Designing a minibinder for a halobacterial output domain

A lone tryptophan sits on a strand of the target, Halobacterial output domain-containing protein, at a site that mixes hydrophobic and charged side chains.

Target sequence: MTDSPSPSVSVSLSEPTNVSTVLDRAGIDYVTVHEQRLLAIYHTGIFNVTTEPVSVSNARMLEIECWEAPLPSRSDERSPQELLEDFAAVFDAGDES

Starting binder, 86 residues: SLRKLILIAGAPLSPEEINHIFRQLMRAMRDVKAANGGRITHTELDRAIRETVRRIAKKYGNTITVIIPQLEGDVLRTIEVTKPPQ

Predicted structure:
Amino acid sequence: MTDSPSPSVSVSLSEPTNVSTVLDRAGIDYVTVHEQRLLAIYHTGIFNVTTEPVSVSNARMLEIECWEAPLPSRSDERSPQELLEDFAAVFDAGDES
Amino acid sequence: SLRKLILIAGAPLSPEEINHIFRQLMRAMRDVKAANGGRITHTELDRAIRETVRRIAKKYGNTITVIIPQLEGDVLRTIEVTKPPQ
Repeated sequence: MTDSPSPSVSVSLSEPTNVSTVLDRAGIDYVTVHEQRLLAIYHTGIFNVTTEPVSVSNARMLEIECWEAPLPSRSDERSPQELLEDFAAVFDAGDES
Repeated sequence: SLRKLILIAGAPLSPEEINHIFRQLMRAMRDVKAANGGRITHTELDRAIRETVRRIAKKYGNTITVIIPQLEGDVLRTIEVTKPPQ
């Protein structure tokens, strides 16, 4: 497996979405870097989320990159790639009623 | 909650410097949260941010201010570290 670059994924959203609201509802801690970029802590992994060129408050597309692998844990042994995919799915689940 | 940190620098920062600062802040907060069973208090957050900002501001010779809005009452907190006089 290659060791560069960091795992990343693109997420397409079916409607304009406030990314902060999705993270709030999911109970995910995050920090706003600027209006197009967040950093989230998800199961001890650190993920960079960008929404260029649109604001995080009204995004249709996300780029998510795993900046830091999760800390070792007996209760969660997912790889950075697996955790990235699980994190990305948070934004899909918000559309189901 | 970690969601409302505002970073202000005394001099312009490059994109690489901004990424480095936020990476260090996120690591510090993630580590404190993990040590505290998934929760972080305002006191622990403030301490982690102050230690991280102080180390980074010293390295870059810059004044760095982090604003942490208090969840109750909108009380803003500021951590400012200034390059020592030489």

All structures and binding effects here are computed, so experiments might tell a different story. The binder meets the site with its first helix and first strand. Each variant mutates the parent, the best binder so far, and its mutations are carried forward only where stated.

1. Will isoleucine 68 to leucine let the binder engage the target more strongly? Ile68, on the binder's second strand, has no lasting target contact. Result: No, about as strongly, by prediction. Leucine makes no lasting contact either. Binder Arg3 and Leu5 gain backbone hydrogen bonds to target Thr32, without evident benefit.

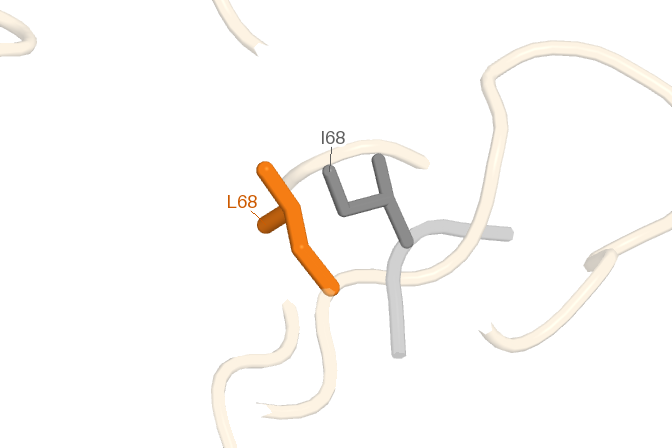
Isoleucine 68 to leucine, old side chain gray and new orange, with no target residue (blue in close-ups) near enough to draw. Only one of the repeated predictions is pictured each time, with dashes for its possible hydrogen bonds; the text counts only contacts that most of the models share.

2. With asparagine 19 to isoleucine and phenylalanine 22 to leucine, is binding tightened or loosened? From the first helix, Asn19 hydrogen-bonds to target Arg37 and touches Trp67, while Phe22 covers target Val31, Val33 and Leu39. Result: Loosened, by the look of the model. Isoleucine touches both of asparagine's partners but cannot make its hydrogen bond, and leucine keeps only Val33. Either loss could matter.

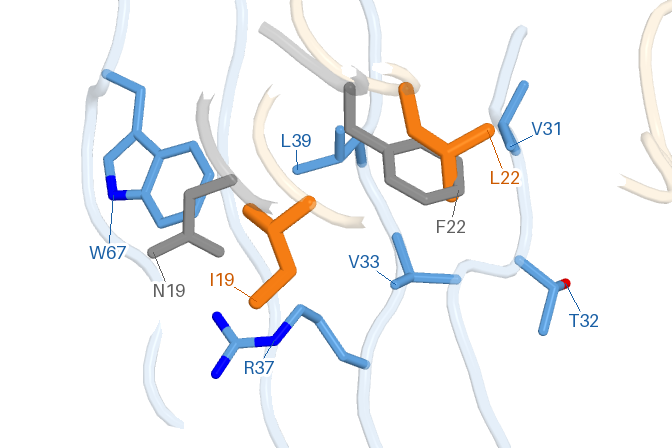
Asparagine 19 to isoleucine and phenylalanine 22 to leucine, near target Val33, Arg37 and Trp67.

3. Is arginine 30 to lysine, with lysine 33 to glutamate, an upgrade? Further along that helix, Arg30 lies against target Ile41, Thr44, Ile46 and Leu71 and hydrogen-bonds to the Thr44 backbone. Lys33 forms a salt bridge with target Asp29. Result: No, a large predicted downgrade. No reliable binding arrangement emerges, though repulsion between glutamate and Asp29 is a plausible cause.

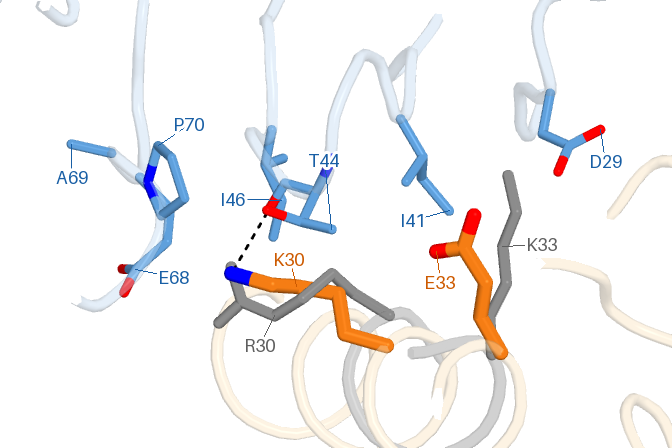
Arginine 30 to lysine and lysine 33 to glutamate, near target Asp29, Ile41 and Thr44.

4. Will arginine 27 to proline and arginine 30 to asparagine strengthen engagement? Helical Arg27 pairs with target Glu68, and Arg30 covers the patch around target Ile41. Result: No, predicted binding is far weaker. The binder cannot be placed with confidence. Proline may disrupt the helix, and asparagine is probably too short and polar for that patch.

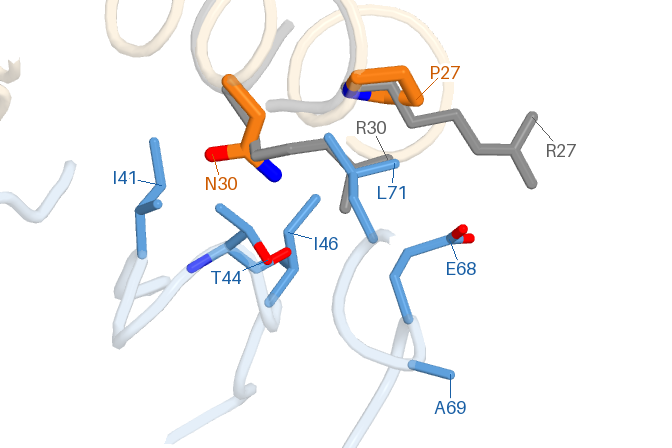
Arginine 27 to proline and arginine 30 to asparagine, overlaid on the parent's pose near target Ile41 and Glu68.

5. With lysine 83 to phenylalanine, is binding tightened or loosened? Lys83, on the binder's third strand, makes no persistent target contact. Result: Greatly tightened, the prediction says, and this becomes the parent. Phenylalanine also stays off the target. Binder Leu2 gains target Val31, and backbone bonds to target Thr32 appear, but variant 1 has those bonds without improving. The contacts leave the gain largely unexplained; perhaps the ring steadies the binder's fold.

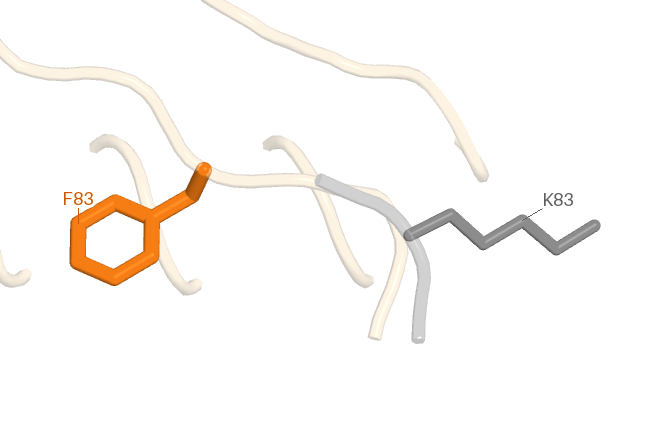
Lysine 83 to phenylalanine, with the earlier binder overlaid on the variant's pose and no target residue in range.

6. Is arginine 23 to lysine, with isoleucine 40 to leucine, an upgrade? Helical Arg23 rests on target Trp67 and Glu68, hydrogen-bonding to the former's backbone and pairing with the latter's charge. Ile40, in a binder loop, touches target Asp29. Result: No, more of a predicted sidegrade. Both replacements keep the packing, though lysine loses the polar bonds. Similar shape and unchanged charge may suffice.

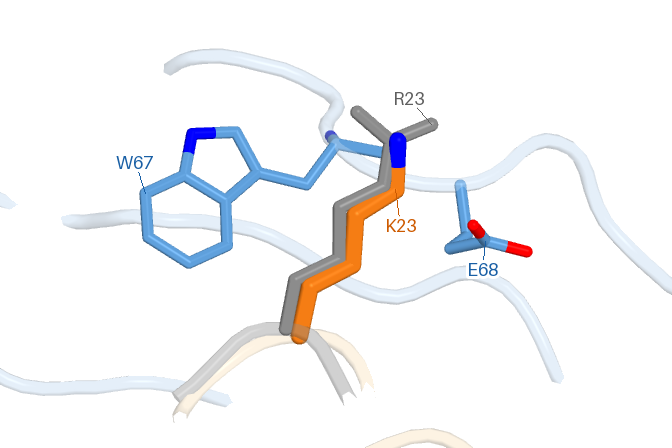
Arginine 23 to lysine, beside target Trp67 and Glu68.

7. Will arginine 30 to valine and lysine 33 to histidine make the binder hold more strongly? In this parent, Arg30 adds a salt bridge with target Glu68 to its earlier contacts, and Lys33 pairs with target Asp29. Result: No, far less strongly, as modelled. Valine retains the packing without the polar bonds, and histidine only grazes Asp29. Losing positive charge beside these acidic residues probably hurts.

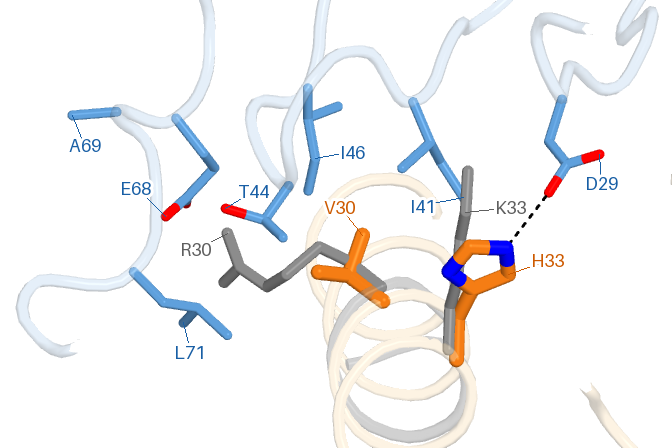
Arginine 30 to valine and lysine 33 to histidine, near target Asp29, Thr44 and Glu68.

8. Do leucine 2 to isoleucine and lysine 33 to tyrosine tighten or loosen binding? Leu2, on the first strand, touches target Val31, while Lys33 bridges to target Asp29. Result: They loosen it, going by the prediction. Isoleucine keeps Val31. Tyrosine leans on target Asp29 and Ile41, but that packing seemingly cannot replace the salt bridge.

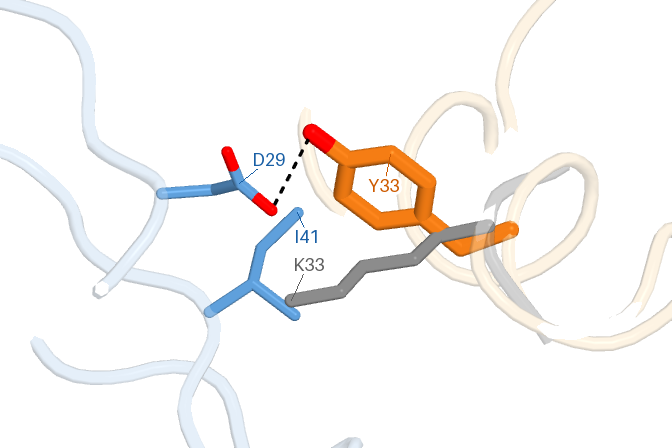
Lysine 33 to tyrosine, beside target Asp29 and Ile41.

9. Is phenylalanine 22 to leucine, alone, an upgrade? The ring now contacts target Val33, Leu39 and Trp67. Result: No, a computed sidegrade. Leucine reaches the same residues, so an aromatic ring seems optional. This casts suspicion on the Asn19 mutation in variant 2, although the parent differs.

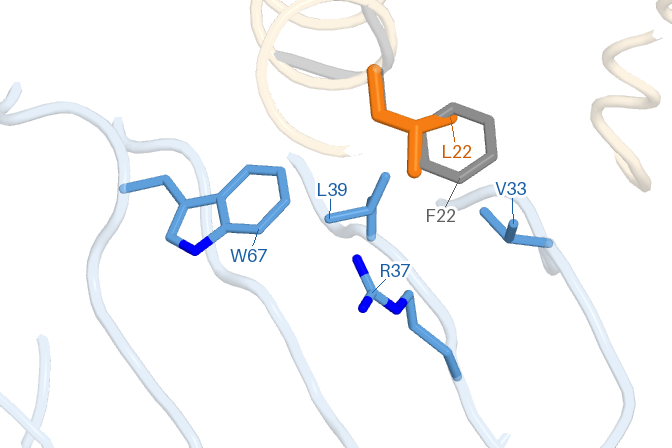
Phenylalanine 22 to leucine, among target Val33, Leu39 and Trp67.

10. Will asparagine 19 to serine and lysine 33 to glutamate let the binder engage more strongly? Asn19 meets target Arg37 and Trp67, and Lys33 pairs with target Asp29. Result: No, far less strongly, by prediction. Serine scarcely reaches its neighbours, and glutamate puts negative charge beside Asp29. Both the lost hydrogen bond and the repulsion may contribute.

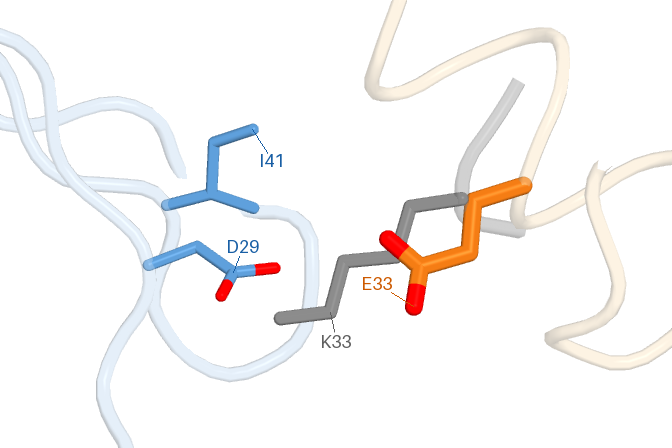
Lysine 33 to glutamate, beside target Asp29 and Ile41.

11. With arginine 30 to leucine and alanine 34 to lysine, is binding tightened or loosened? Arg30 spans the target's Ile41 patch, and helical Ala34 brushes target Leu71. Result: Seemingly neither, in the model. Leucine packs against target Ile41, Thr44 and Ile46, while lysine finds no steady partner. Hydrophobic coverage may suffice at position 30, unless the new lysine is compensating for the lost charge.

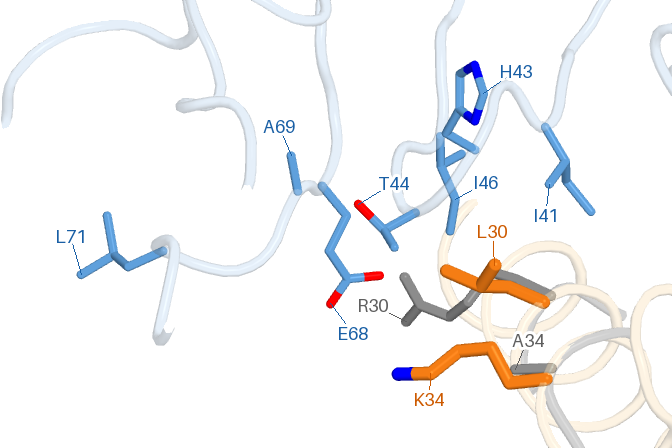
Arginine 30 to leucine and alanine 34 to lysine, near target Ile41, Thr44, Ile46 and Leu71.

12. Is alanine 34 to valine, with threonine 41 to glutamate, an upgrade? Ala34 just reaches target Leu71, and Thr41, in a binder loop, has no stable target contact. Result: Yes, a predicted upgrade, and both mutations join the parent. Valine grazes target Thr44 and Leu71, while glutamate stays off the target. Binder Met29 gains target Ile41 and binder Arg3 gains target Val31, though other first-strand contacts go. The helix may sit more snugly, but neither mutation can be credited alone.

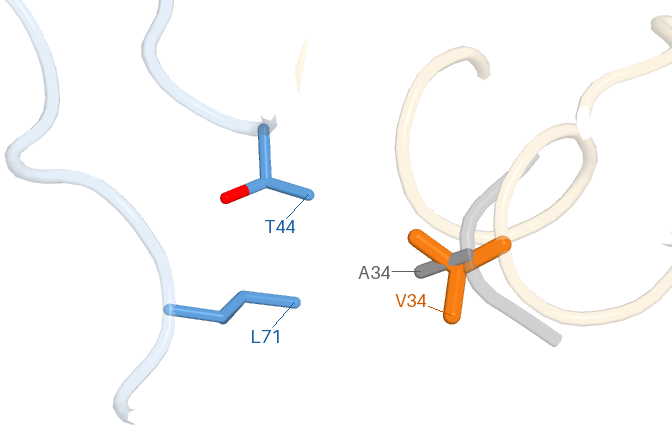
Alanine 34 to valine, beside target Thr44 and Leu71.

13. Will leucine 2 to arginine make the binder engage more strongly? Leu2 now only skims target Tyr30 and Thr32. Result: No, about as strongly, as computed. Arginine hydrogen-bonds to target Thr21 and forms a salt bridge with target Asp24. The cost of shedding water and fixing a flexible side chain may cancel those gains.

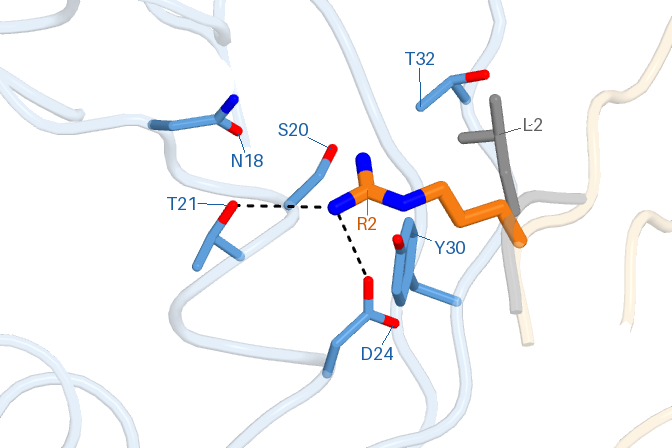
Leucine 2 to arginine, near target Thr21, Asp24 and Tyr30.

14. With phenylalanine 22 to leucine and arginine 23 to lysine, is binding tightened or loosened? Phe22 touches target Val33, Arg37, Leu39 and Trp67, and Arg23 bonds to target Trp67 and Glu68. Result: Apparently neither, by prediction. Leucine gives up only Arg37, and here lysine keeps the hydrogen bond and salt bridge. Each probably preserves the chemistry its position needs.

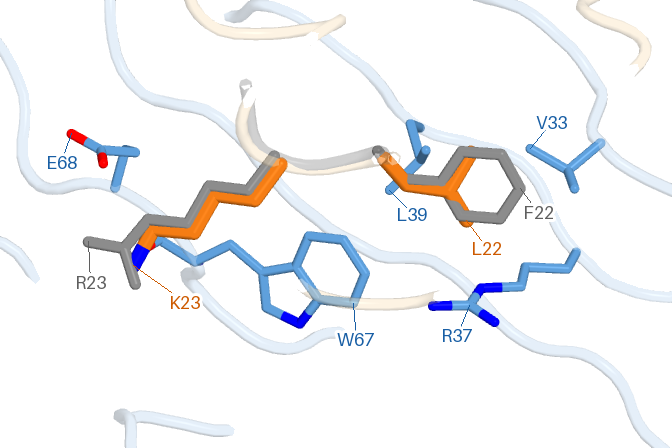
Phenylalanine 22 to leucine and arginine 23 to lysine, near target Leu39, Trp67 and Glu68.

15. Is arginine 3 to tyrosine, with isoleucine 40 to valine, an upgrade? Arg3, on the first strand, touches target Val31 and pairs backbone to backbone with target Thr32. Ile40 rests against target Asp29. Result: No, a steep predicted downgrade. Tyrosine merely skims target Tyr30, Val31 and Thr32, and the shorter valine hardly reaches Asp29. Weaker strand pairing, lost loop packing or both could be responsible.

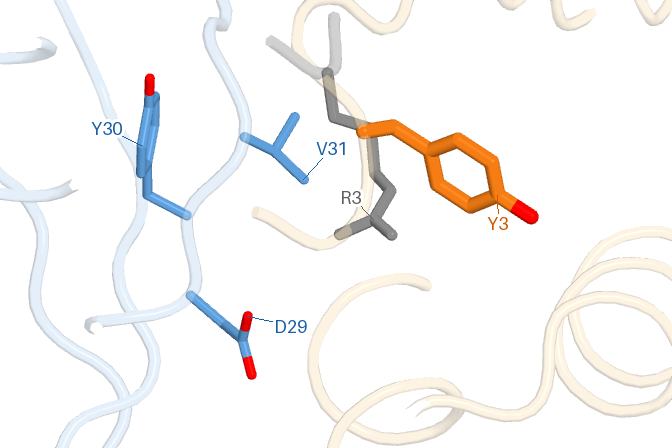
Arginine 3 to tyrosine, near target Asp29, Tyr30 and Val31.

16. Will arginine 23 to isoleucine and valine 34 to isoleucine strengthen engagement? Arg23 bonds to target Trp67 and Glu68, while Val34 lightly touches target Thr44 and Leu71. Result: No, modelled binding is far weaker. Ile23 packs against target Ile46 and Trp67 without the polar bonds, and Ile34 meets Thr44. Binder Leu5 also loses its backbone bond to target Thr32. Position 23 is the likelier culprit, though it is not tested alone.

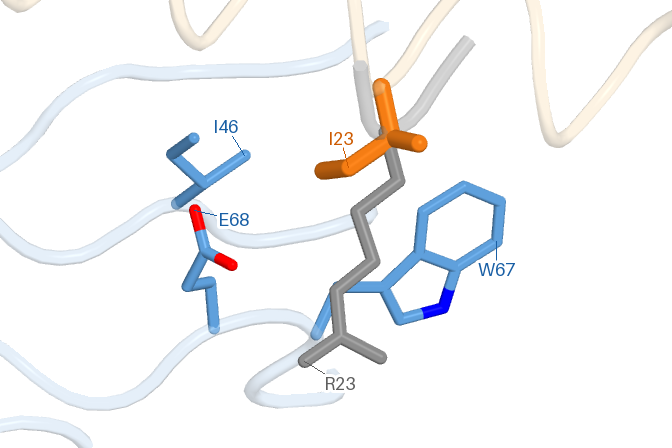
Arginine 23 to isoleucine, beside target Ile46, Trp67 and Glu68.

The best design is variant 12, predicted to bind far better than the start. It carries lysine 83 to phenylalanine, alanine 34 to valine and threonine 41 to glutamate.

Final sequence: SLRKLILIAGAPLSPEEINHIFRQLMRAMRDVKVANGGRIEHTELDRAIRETVRRIAKKYGNTITVIIPQLEGDVLRTIEVTFPPQ

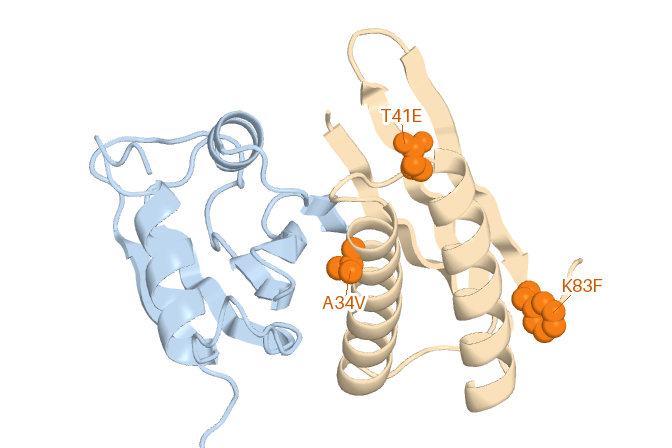
The final complex, target pale blue and binder pale orange, with side chains that differ from the start as orange spheres.

So what does this target want? The predictions favor a binder strand whose positions 3 and 5 pair with the backbone of target Thr32, alongside a helix that covers the hydrophobic surface. That helix uses phenylalanine or leucine at 22, methionines at 26 and 29 (neither is varied), and arginine at 30, where leucine also serves when accompanied by lysine at 34.

Around this core, they favor asparagine at 19 for target Arg37, arginine or lysine at 23 for target Trp67 and Glu68, arginine at 27 for target Glu68, and lysine at 33 for target Asp29, with isoleucine or leucine nearby at 40. Beyond the main contacts, they favor binder Phe83, and Val34 together with Glu41.

The cautions rest on paired mutations and are less certain: avoid removing positive charge at 23 or 33, losing the hydrogen bond at 19, putting proline in the helix, or combining tyrosine at 3 with valine at 40.